# Reshaping a minibinder against a MerR-type domain

Let's begin with a tyrosine. It sits on a helix of our target, an HTH merR-type domain-containing protein from Bacillota, with both charged and hydrophobic side chains around it.

Here is the target: MNIQAVSKKYGVSSDTLRYWERVGVIPPVTRNASGYRDYTPEDENWVHFTQCMRNAGVSIDILIEYTTLMMEGKQTIAARQSLLEEQRDKLQDQIDKLAAARDRLNGKLDGYAERMANLDESKYRKTK

And here is our starting binder, 63 residues long: QSSLEKIKEKFKELIKELKEYGASDEKLEYFEEIFNMAVEDGLSEKRLLDLMADMVEEVLREQ

The two are predicted to dock like this:
């Protein structure tokens, strides 16, 4: 699959795809005989994983470290596992914080319209 | 001056040095784009310096 097709499929710009490869977020992409990028299913899995992690706020430094360890060989499997577990735990903390914020909004929305209809809002308005 | 601002200044000096060394304007514009994306994306200072070293190595291989 060429870079344009991958860009459309995963919603990642071609410039971002090249940047990720350059800085080592994803491994070197497979090249065809003409030297153009020809993404294999494995290359696409790296793009998809990176997109998901970046959208969730996982730092780019962590993703580069993971890819670096992956490329060093099987002796790093335990280190990679620890890295992924740490990120999973950080994501769980974020989920818990978002759930708490959602619960506060639910409480605020309960009876909101009636409560606000009775509130004197004049102190929040700018008079002309 | 922050550590990031010092690194950005080092990058500007590097681009000037690479130009004097014979790197093409196209390659330098590409390096600037990549570095700017790396800064916006929040790459660590260590990785920004590693990226700069990699750019030097690329230019030296081509000369």
């Amino acid at each position: 699959m060429n870079i344009q097709a991958v860009s459309k499929k995963y919603g990642v710009s071609s410039d971002t795809l090249r940047y990720w490869e350059r800085v080592g977020v994803i491994p070197p992409v497979t090249r065809n005989a003409s030297g153009y990028r020809d993404y294999t299913p494995e290359d696409e899995n790296w793009v998809h994983f990176t997109q998901c992690m970046r959208n969730a706020g996982v730092s780019i430094d962590i993703l580069i470290e993971y890819t670096t360890l992956m490329m060093e060989g099987k002796q790093t499997i335990a280190a990679r596992q620890s890295l992924l577990e740490e990120q999973r735990d950080k994501l769980q903390d974020q989920i818990d914080k978002l759930a708490a914020a959602r619960d506060r909004l639910n409480g605020k929305l309960d009876g909101y319209a009636e409560r606000m209809a009775n509130l004197d809002e004049s102190k929040y308005r700018k008079t002309k | 001056q922050s550590s990031l601002e010092k690194i950005k200044e080092k990058f500007k000096e590097l681009i000037k040095e690479l130009k004097e060394y014979g790197a093409s304007d196209e390659k330098l514009e590409y390096f600037e784009e990549i570095f700017n994306m790396a800064v916006e994306d929040g790459l660590s200072e260590k990785r920004l310096l590693d990226l700069m070293a990699d750019m030097v190595e690329e230019v030296l291989r081509e000369q």

Every structure and every effect on binding I describe is computed, not measured.

That tyrosine is the target's Y19, and the binder's second helix meets it with I34, M37 and D41. The following loop and third helix reach the target's R22, V23, I60, D61 and I64. At each step, a script changes the best design so far, which I call the parent sequence.

## L43M

Scoring of L43M against the target places it above the parent sequence in predicted binding. In the binder's loop, leucine rests against the target's V23, I60 and I64, while methionine keeps V23 and I60. Elsewhere, binder Y30 meets target R22, and binder R47 loses its hydrogen bond to the backbone of target D61. Perhaps the more flexible side chain settles better into this hydrophobic patch. We carry M43 forward.

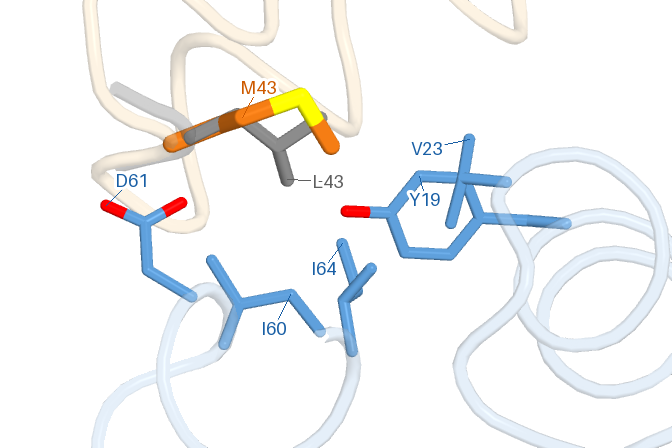
L43M, with the old side chain gray, the new one orange, and target residues including V23, I60 and I64 blue. Each close-up shows one of several predicted models, with close polar atoms joined by dashes; a bond that most other predictions lack is treated as absent in the text.

## D41A

The complex with the D41A variant is predicted to hold together far less tightly than the parent's. The aspartate hydrogen-bonds to target Y19, lies against Y19 and I60, and forms a salt bridge with target R54. Alanine can make neither polar interaction, which probably explains why the binder finds no reliable placement.

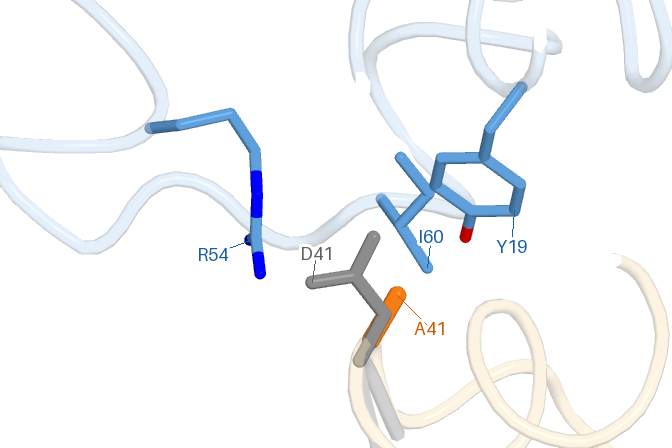
D41A overlaid on the parent's pose, with target Y19, R54 and I60.

## Y30W+M43Q+S44K

Y30W+M43Q+S44K, placed in the parent sequence, shifts predicted binding sharply for the worse. In the parent, Y30 touches target R22, M43 covers target V23 and I60, and S44 hydrogen-bonds to target D61. The variant has no dependable binding arrangement. A polar glutamine on a hydrophobic patch is one suspect, but we cannot separate these changes.

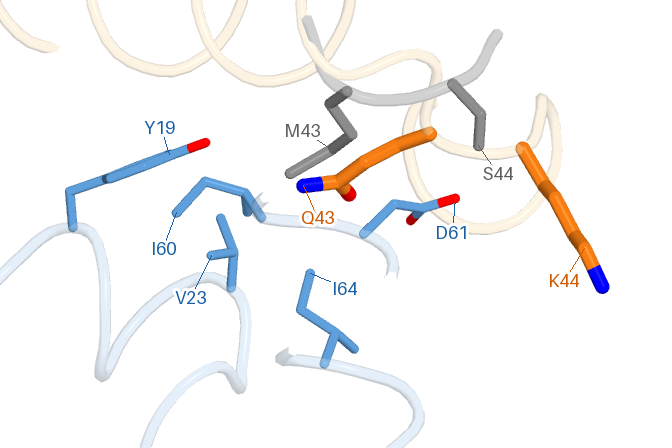
M43Q and S44K beside target V23, I60, D61 and I64.

## M52V

The way I see it, M52V is a non-event for predicted binding. Neither side chain at this third-helix position keeps in contact with the target, so we stay with the parent sequence.

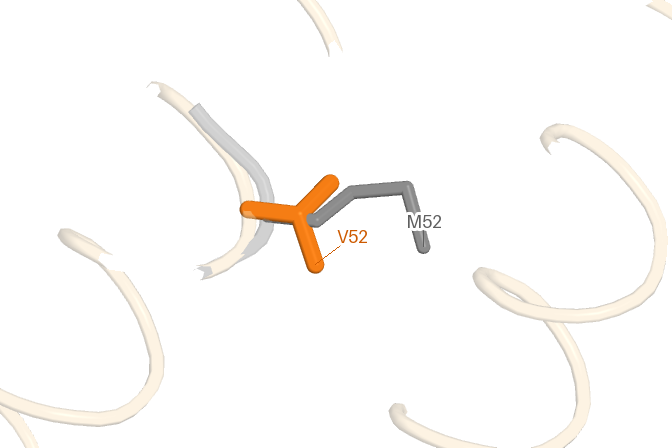
M52V, with no target residue near enough to draw.

## I34T

Scoring of I34T places its predicted binding below the parent's. Isoleucine presses against the target's Y19 and R22, whereas threonine only grazes them and V23. Binder R47 regains its bond to the backbone of target D61, but that apparently cannot compensate for a smaller, more polar side chain here.

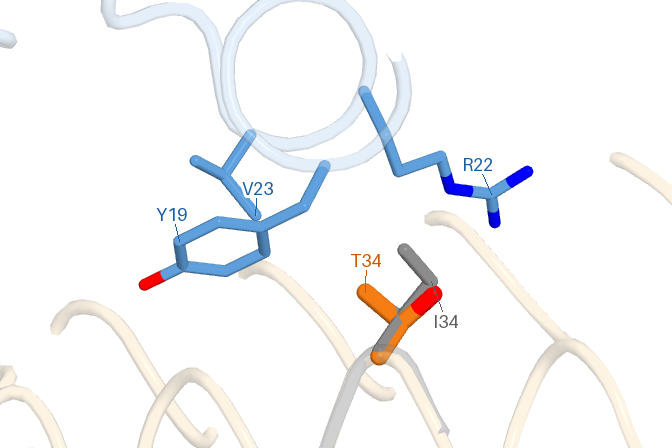
I34T beside target Y19, R22 and V23.

## D41A+D54N+E58L

The D41A+D54N+E58L variant is expected to bind far less tightly than the parent sequence. It removes the binder's acid facing target R54, along with the third-helix acids paired with target R22, and no trustworthy pose emerges. D41A alone already causes a large loss, so we learn little about its companions.

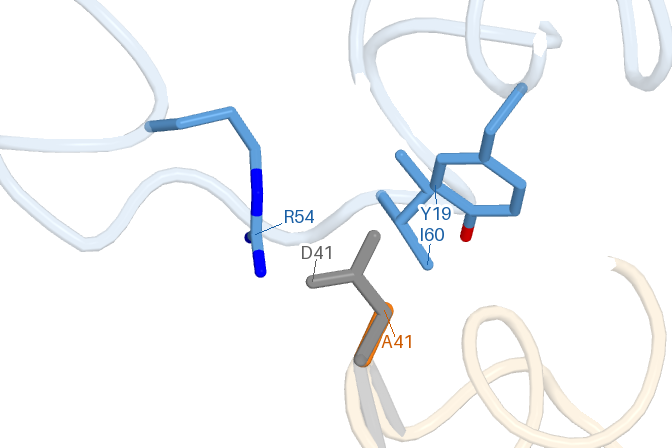
D41A from this combination, overlaid on the parent's pose near target Y19, R54 and I60.

## R47H+D50K+L60K

R47H+D50K+L60K, placed in the parent sequence, shifts modelled binding favorably. On the third helix, histidine trades arginine's salt bridge with target D61 for a hydrogen bond, still resting against the target's D61 and I64. Binder positions 50 and 60 make no lasting contact before or after. Meanwhile, binder M37 loses touch with target T16, and binder D54 loses its salt bridge to target R22. The contacts don't readily explain the gain, and all three changes go forward together.

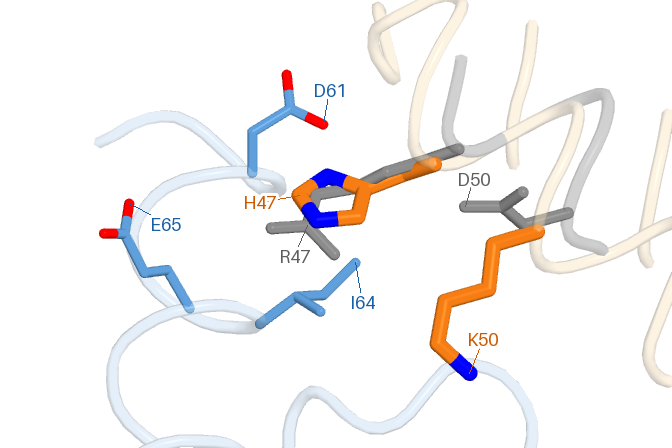
R47H and D50K beside target D61, I64 and E65.

## E5D+I34Y+K46R

As I read the prediction, E5D+I34Y+K46R makes little difference to binding. Tyrosine keeps isoleucine's contacts with the target's Y19 and R22 and also reaches R18. Binder positions 5 and 46, on the first and third helices, stay out of steady contact. A ring seems to be tolerated at position 34, but the parent sequence stands.

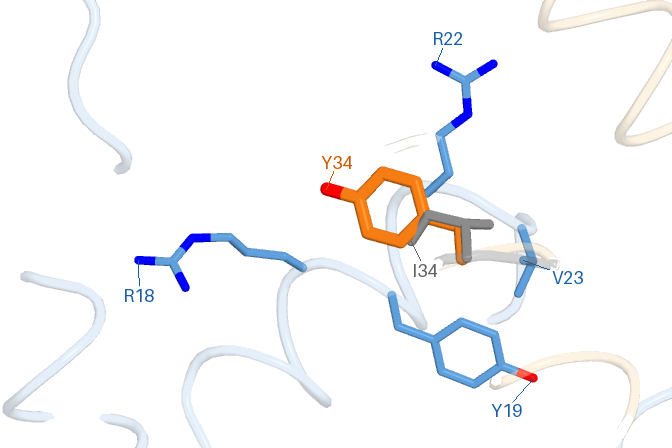
I34Y beside target R18, Y19, R22 and V23.

## H47Q+L51N+M55L

Scoring puts H47Q+L51N+M55L below the parent sequence in computed binding. Glutamine still touches target I64 but gives up histidine's hold on target D61. Asparagine hardly reaches target V23, which leucine covers, and binder position 55 only brushes target R22 either way. Either weakened contact along the third helix could be responsible.

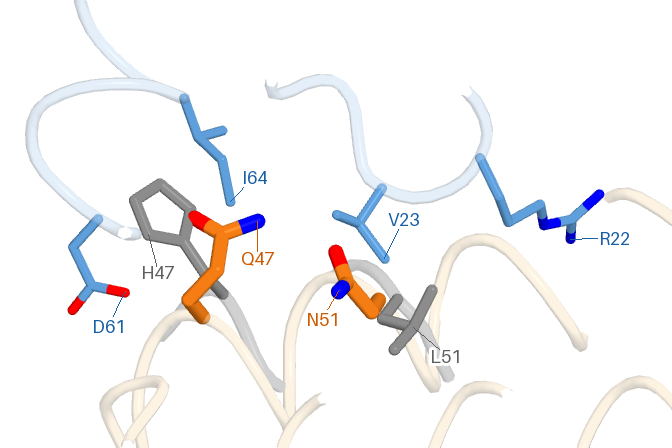
H47Q and L51N beside target R22, V23, D61 and I64.

## I34R

The complex with the I34R variant is predicted to be far weaker than the parent's. Isoleucine's snug fit against the target's Y19 and R22 gives way to no clear binding mode. I suspect that a positive charge is unwelcome so near the target's R18 and R22.

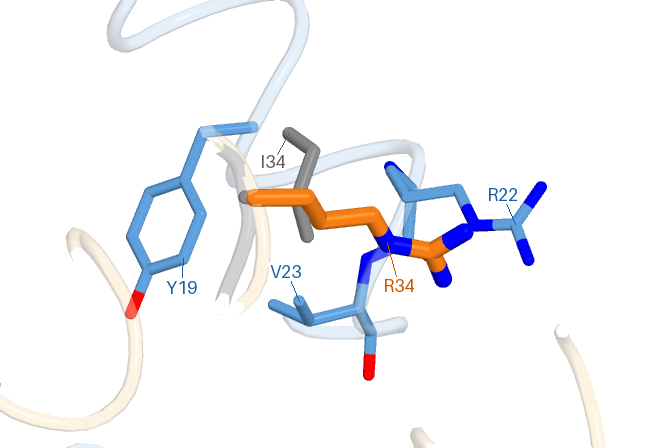
I34R overlaid on the parent's pose, with target Y19, R22 and V23.

## Y30W+D41I+E58Y

Y30W+D41I+E58Y, introduced into the parent sequence, greatly weakens predicted binding. Isoleucine cannot reproduce aspartate's polar bonds to the target's Y19 and R54. Around target R22, the binder's ring at position 30 grows and its charge at 58 disappears. The variant cannot be placed with confidence, and losing D41 may be explanation enough.

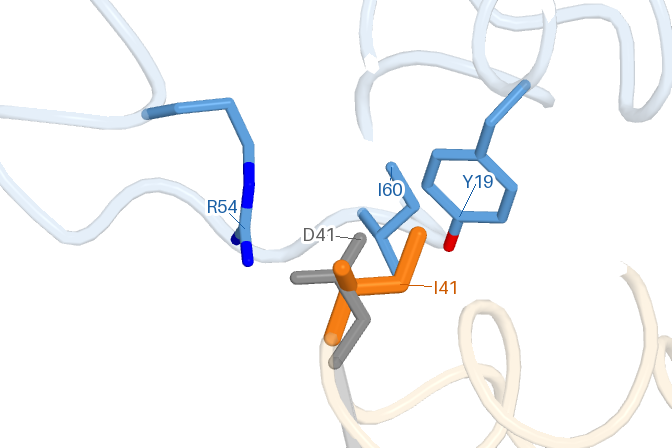
D41I overlaid on the parent's pose, with target Y19, R54 and I60.

## E33K+I34Y+E58D

The way I see it, E33K+I34Y+E58D is a gain for predicted binding. Binder E33, on the second helix, has no steady partner, and in the starting design it sits near the like-charged target D15. Lysine reverses the charge, lies against D15 and forms a salt bridge with it. Tyrosine again extends position 34's reach to target R18.

The shorter acid at binder position 58 keeps the salt bridge to target R22 and now nestles against it, while binder D54 gains a backbone hydrogen bond with that arginine. Since I34Y brings no gain in its earlier combination, the new charge pair is a tempting explanation, but nothing isolates it. We carry all three forward.

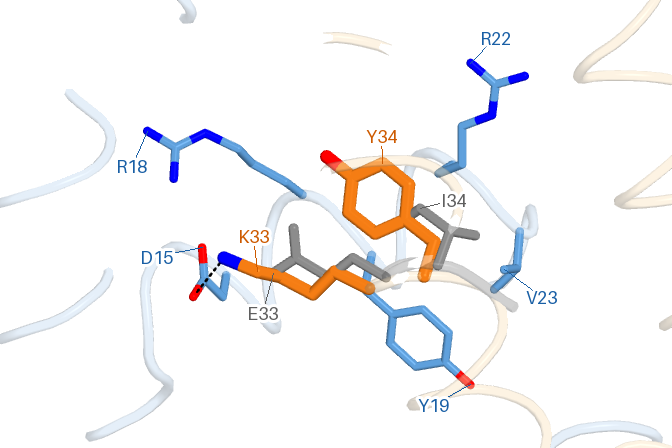
E33K and I34Y beside target D15, R18, Y19 and R22.

## Y34D+D41V+L51K

Scoring of Y34D+D41V+L51K places it far below the parent sequence in predicted binding. The binder loses its ring against the target's R18, Y19 and R22 and its acid facing target R54, and a charge replaces the leucine on target V23. Any of these might account for the lack of a settled pose.

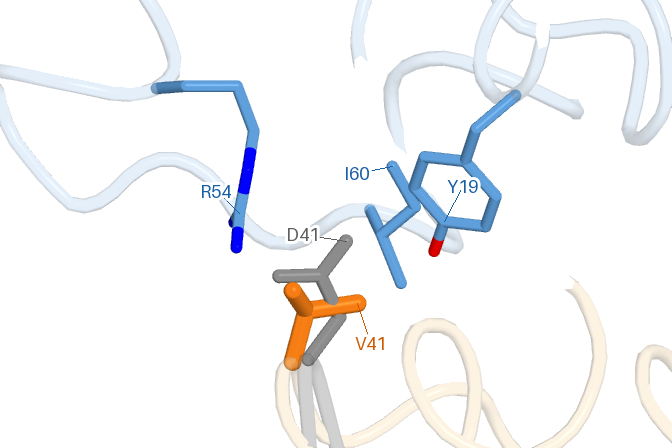
D41V overlaid on the parent's pose, with target Y19, R54 and I60.

## D41P+L51Q+D54L

The D41P+L51Q+D54L variant is modelled as binding far less tightly than the parent sequence. Proline removes the acid that engages the target's Y19 and R54, and may distort the second helix. Glutamine puts a polar group where leucine meets target V23, and leucine replaces an aspartate next to target R22. With no credible pose, we cannot apportion the loss.

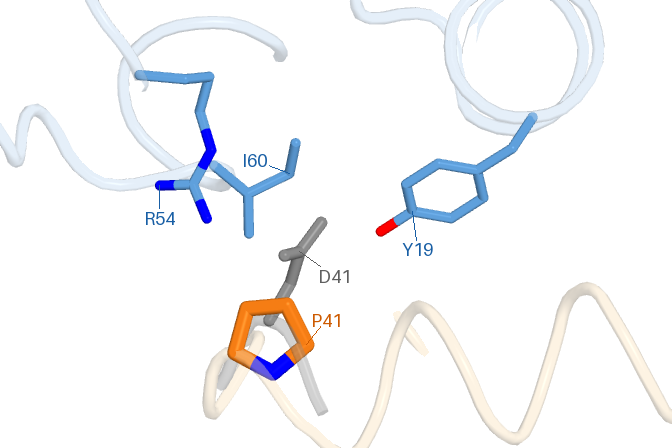
D41P overlaid on the parent's pose, with target Y19, R54 and I60.

## Y30E

Y30E, placed in the parent sequence, leaves predicted binding about where it is. In this parent, Y30 no longer touches the target consistently, and glutamate doesn't either. We keep the tyrosine.

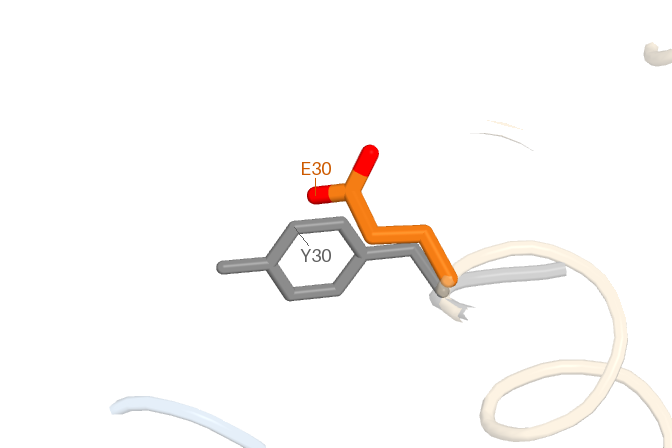
Y30E, with no target residue near enough to draw.

## D41N+K50R+M55A

To my eye, D41N+K50R+M55A is a large loss for predicted binding. Asparagine has nearly aspartate's shape but no charge. It still leans on target Y19 but loses the hydrogen bond there, and the salt bridge to target R54 becomes a hydrogen bond.

Unlike lysine, binder R50 hydrogen-bonds to the target's T68 and V23 backbone, while position 55 still only skims target R22. That arginine gains contact with binder Y30 but loses its backbone hydrogen bond with binder D54 and its packing with D58. I suspect the missing charge at 41 most, though it does not change alone.

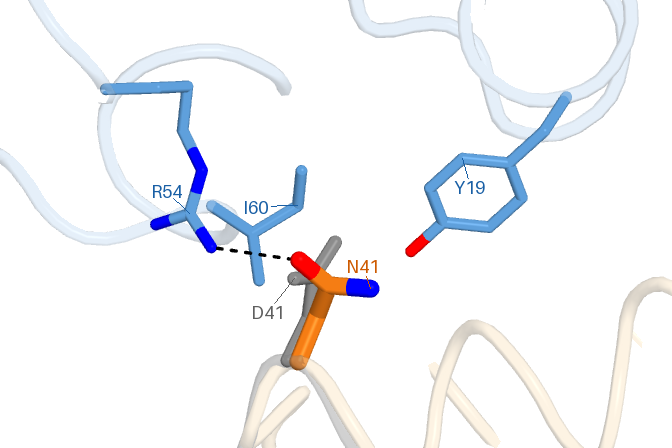
D41N beside target Y19, R54 and I60.

## Y34A+M37L+D41S

Scoring of Y34A+M37L+D41S leaves it far below the parent sequence in expected binding. All three original side chains touch target Y19, with M37 also on target T16. Alanine removes the ring, leucine alters the shape, and serine cannot form a salt bridge to target R54. No convincing pose remains, plausibly because so much around Y19 is disturbed.

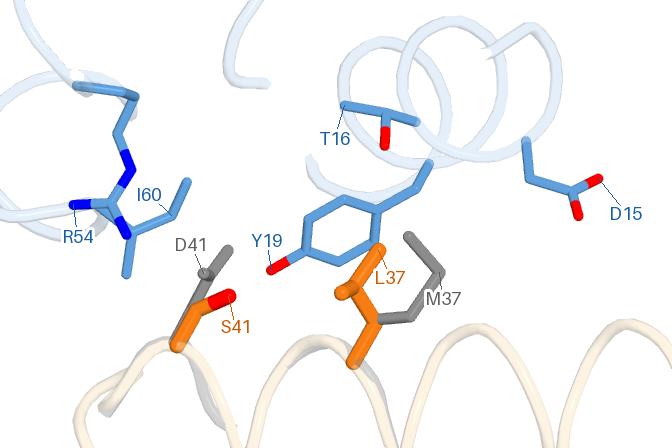
D41S and M37L overlaid on the parent's pose, with target D15, T16, Y19, R54 and I60.

## What this target wants

The best design overall carries E33K+I34Y+L43M+R47H+D50K+E58D+L60K, and its predicted binding is far better than the starting design's.

Here is its sequence: QSSLEKIKEKFKELIKELKEYGASDEKLEYFEKYFNMAVEDGMSEKHLLKLMADMVEDVKREQ

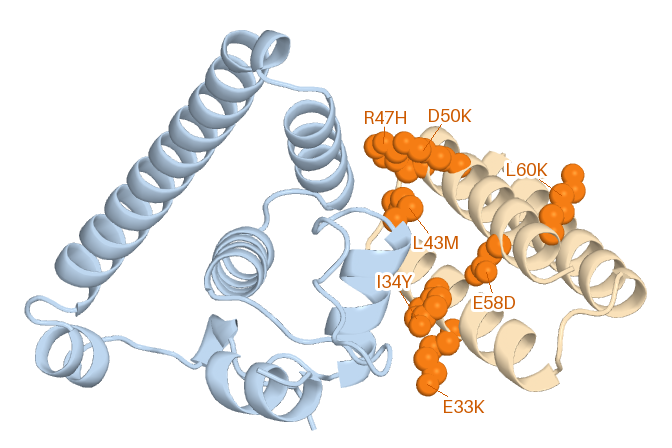
The whole final complex, with the target pale blue, the binder pale orange, and side chains that differ from the start as orange spheres.

Above all, the predictions favor aspartate at binder position 41, linking the target's Y19 and R54. Every variant without it fares far worse, although only alanine is tested alone. Nearby, they favor a bulky, uncharged side chain at 34, isoleucine or tyrosine, with binder M37 and A38 also lying against target Y19.

For the target's V23, I60 and I64, the favored cover is hydrophobic, with methionine at binder position 43 and leucine at 51. Around that core, the best design offers polar partners: S44 and H47 for target D61, K33 for target D15, and an acid at 58 for target R22. Apart from methionine at 43, support for these choices comes from contacts and combined changes.

The predictions argue against replacing the binder's D41, against threonine or arginine at 34 and, more tentatively, against polar side chains at 43 and 51.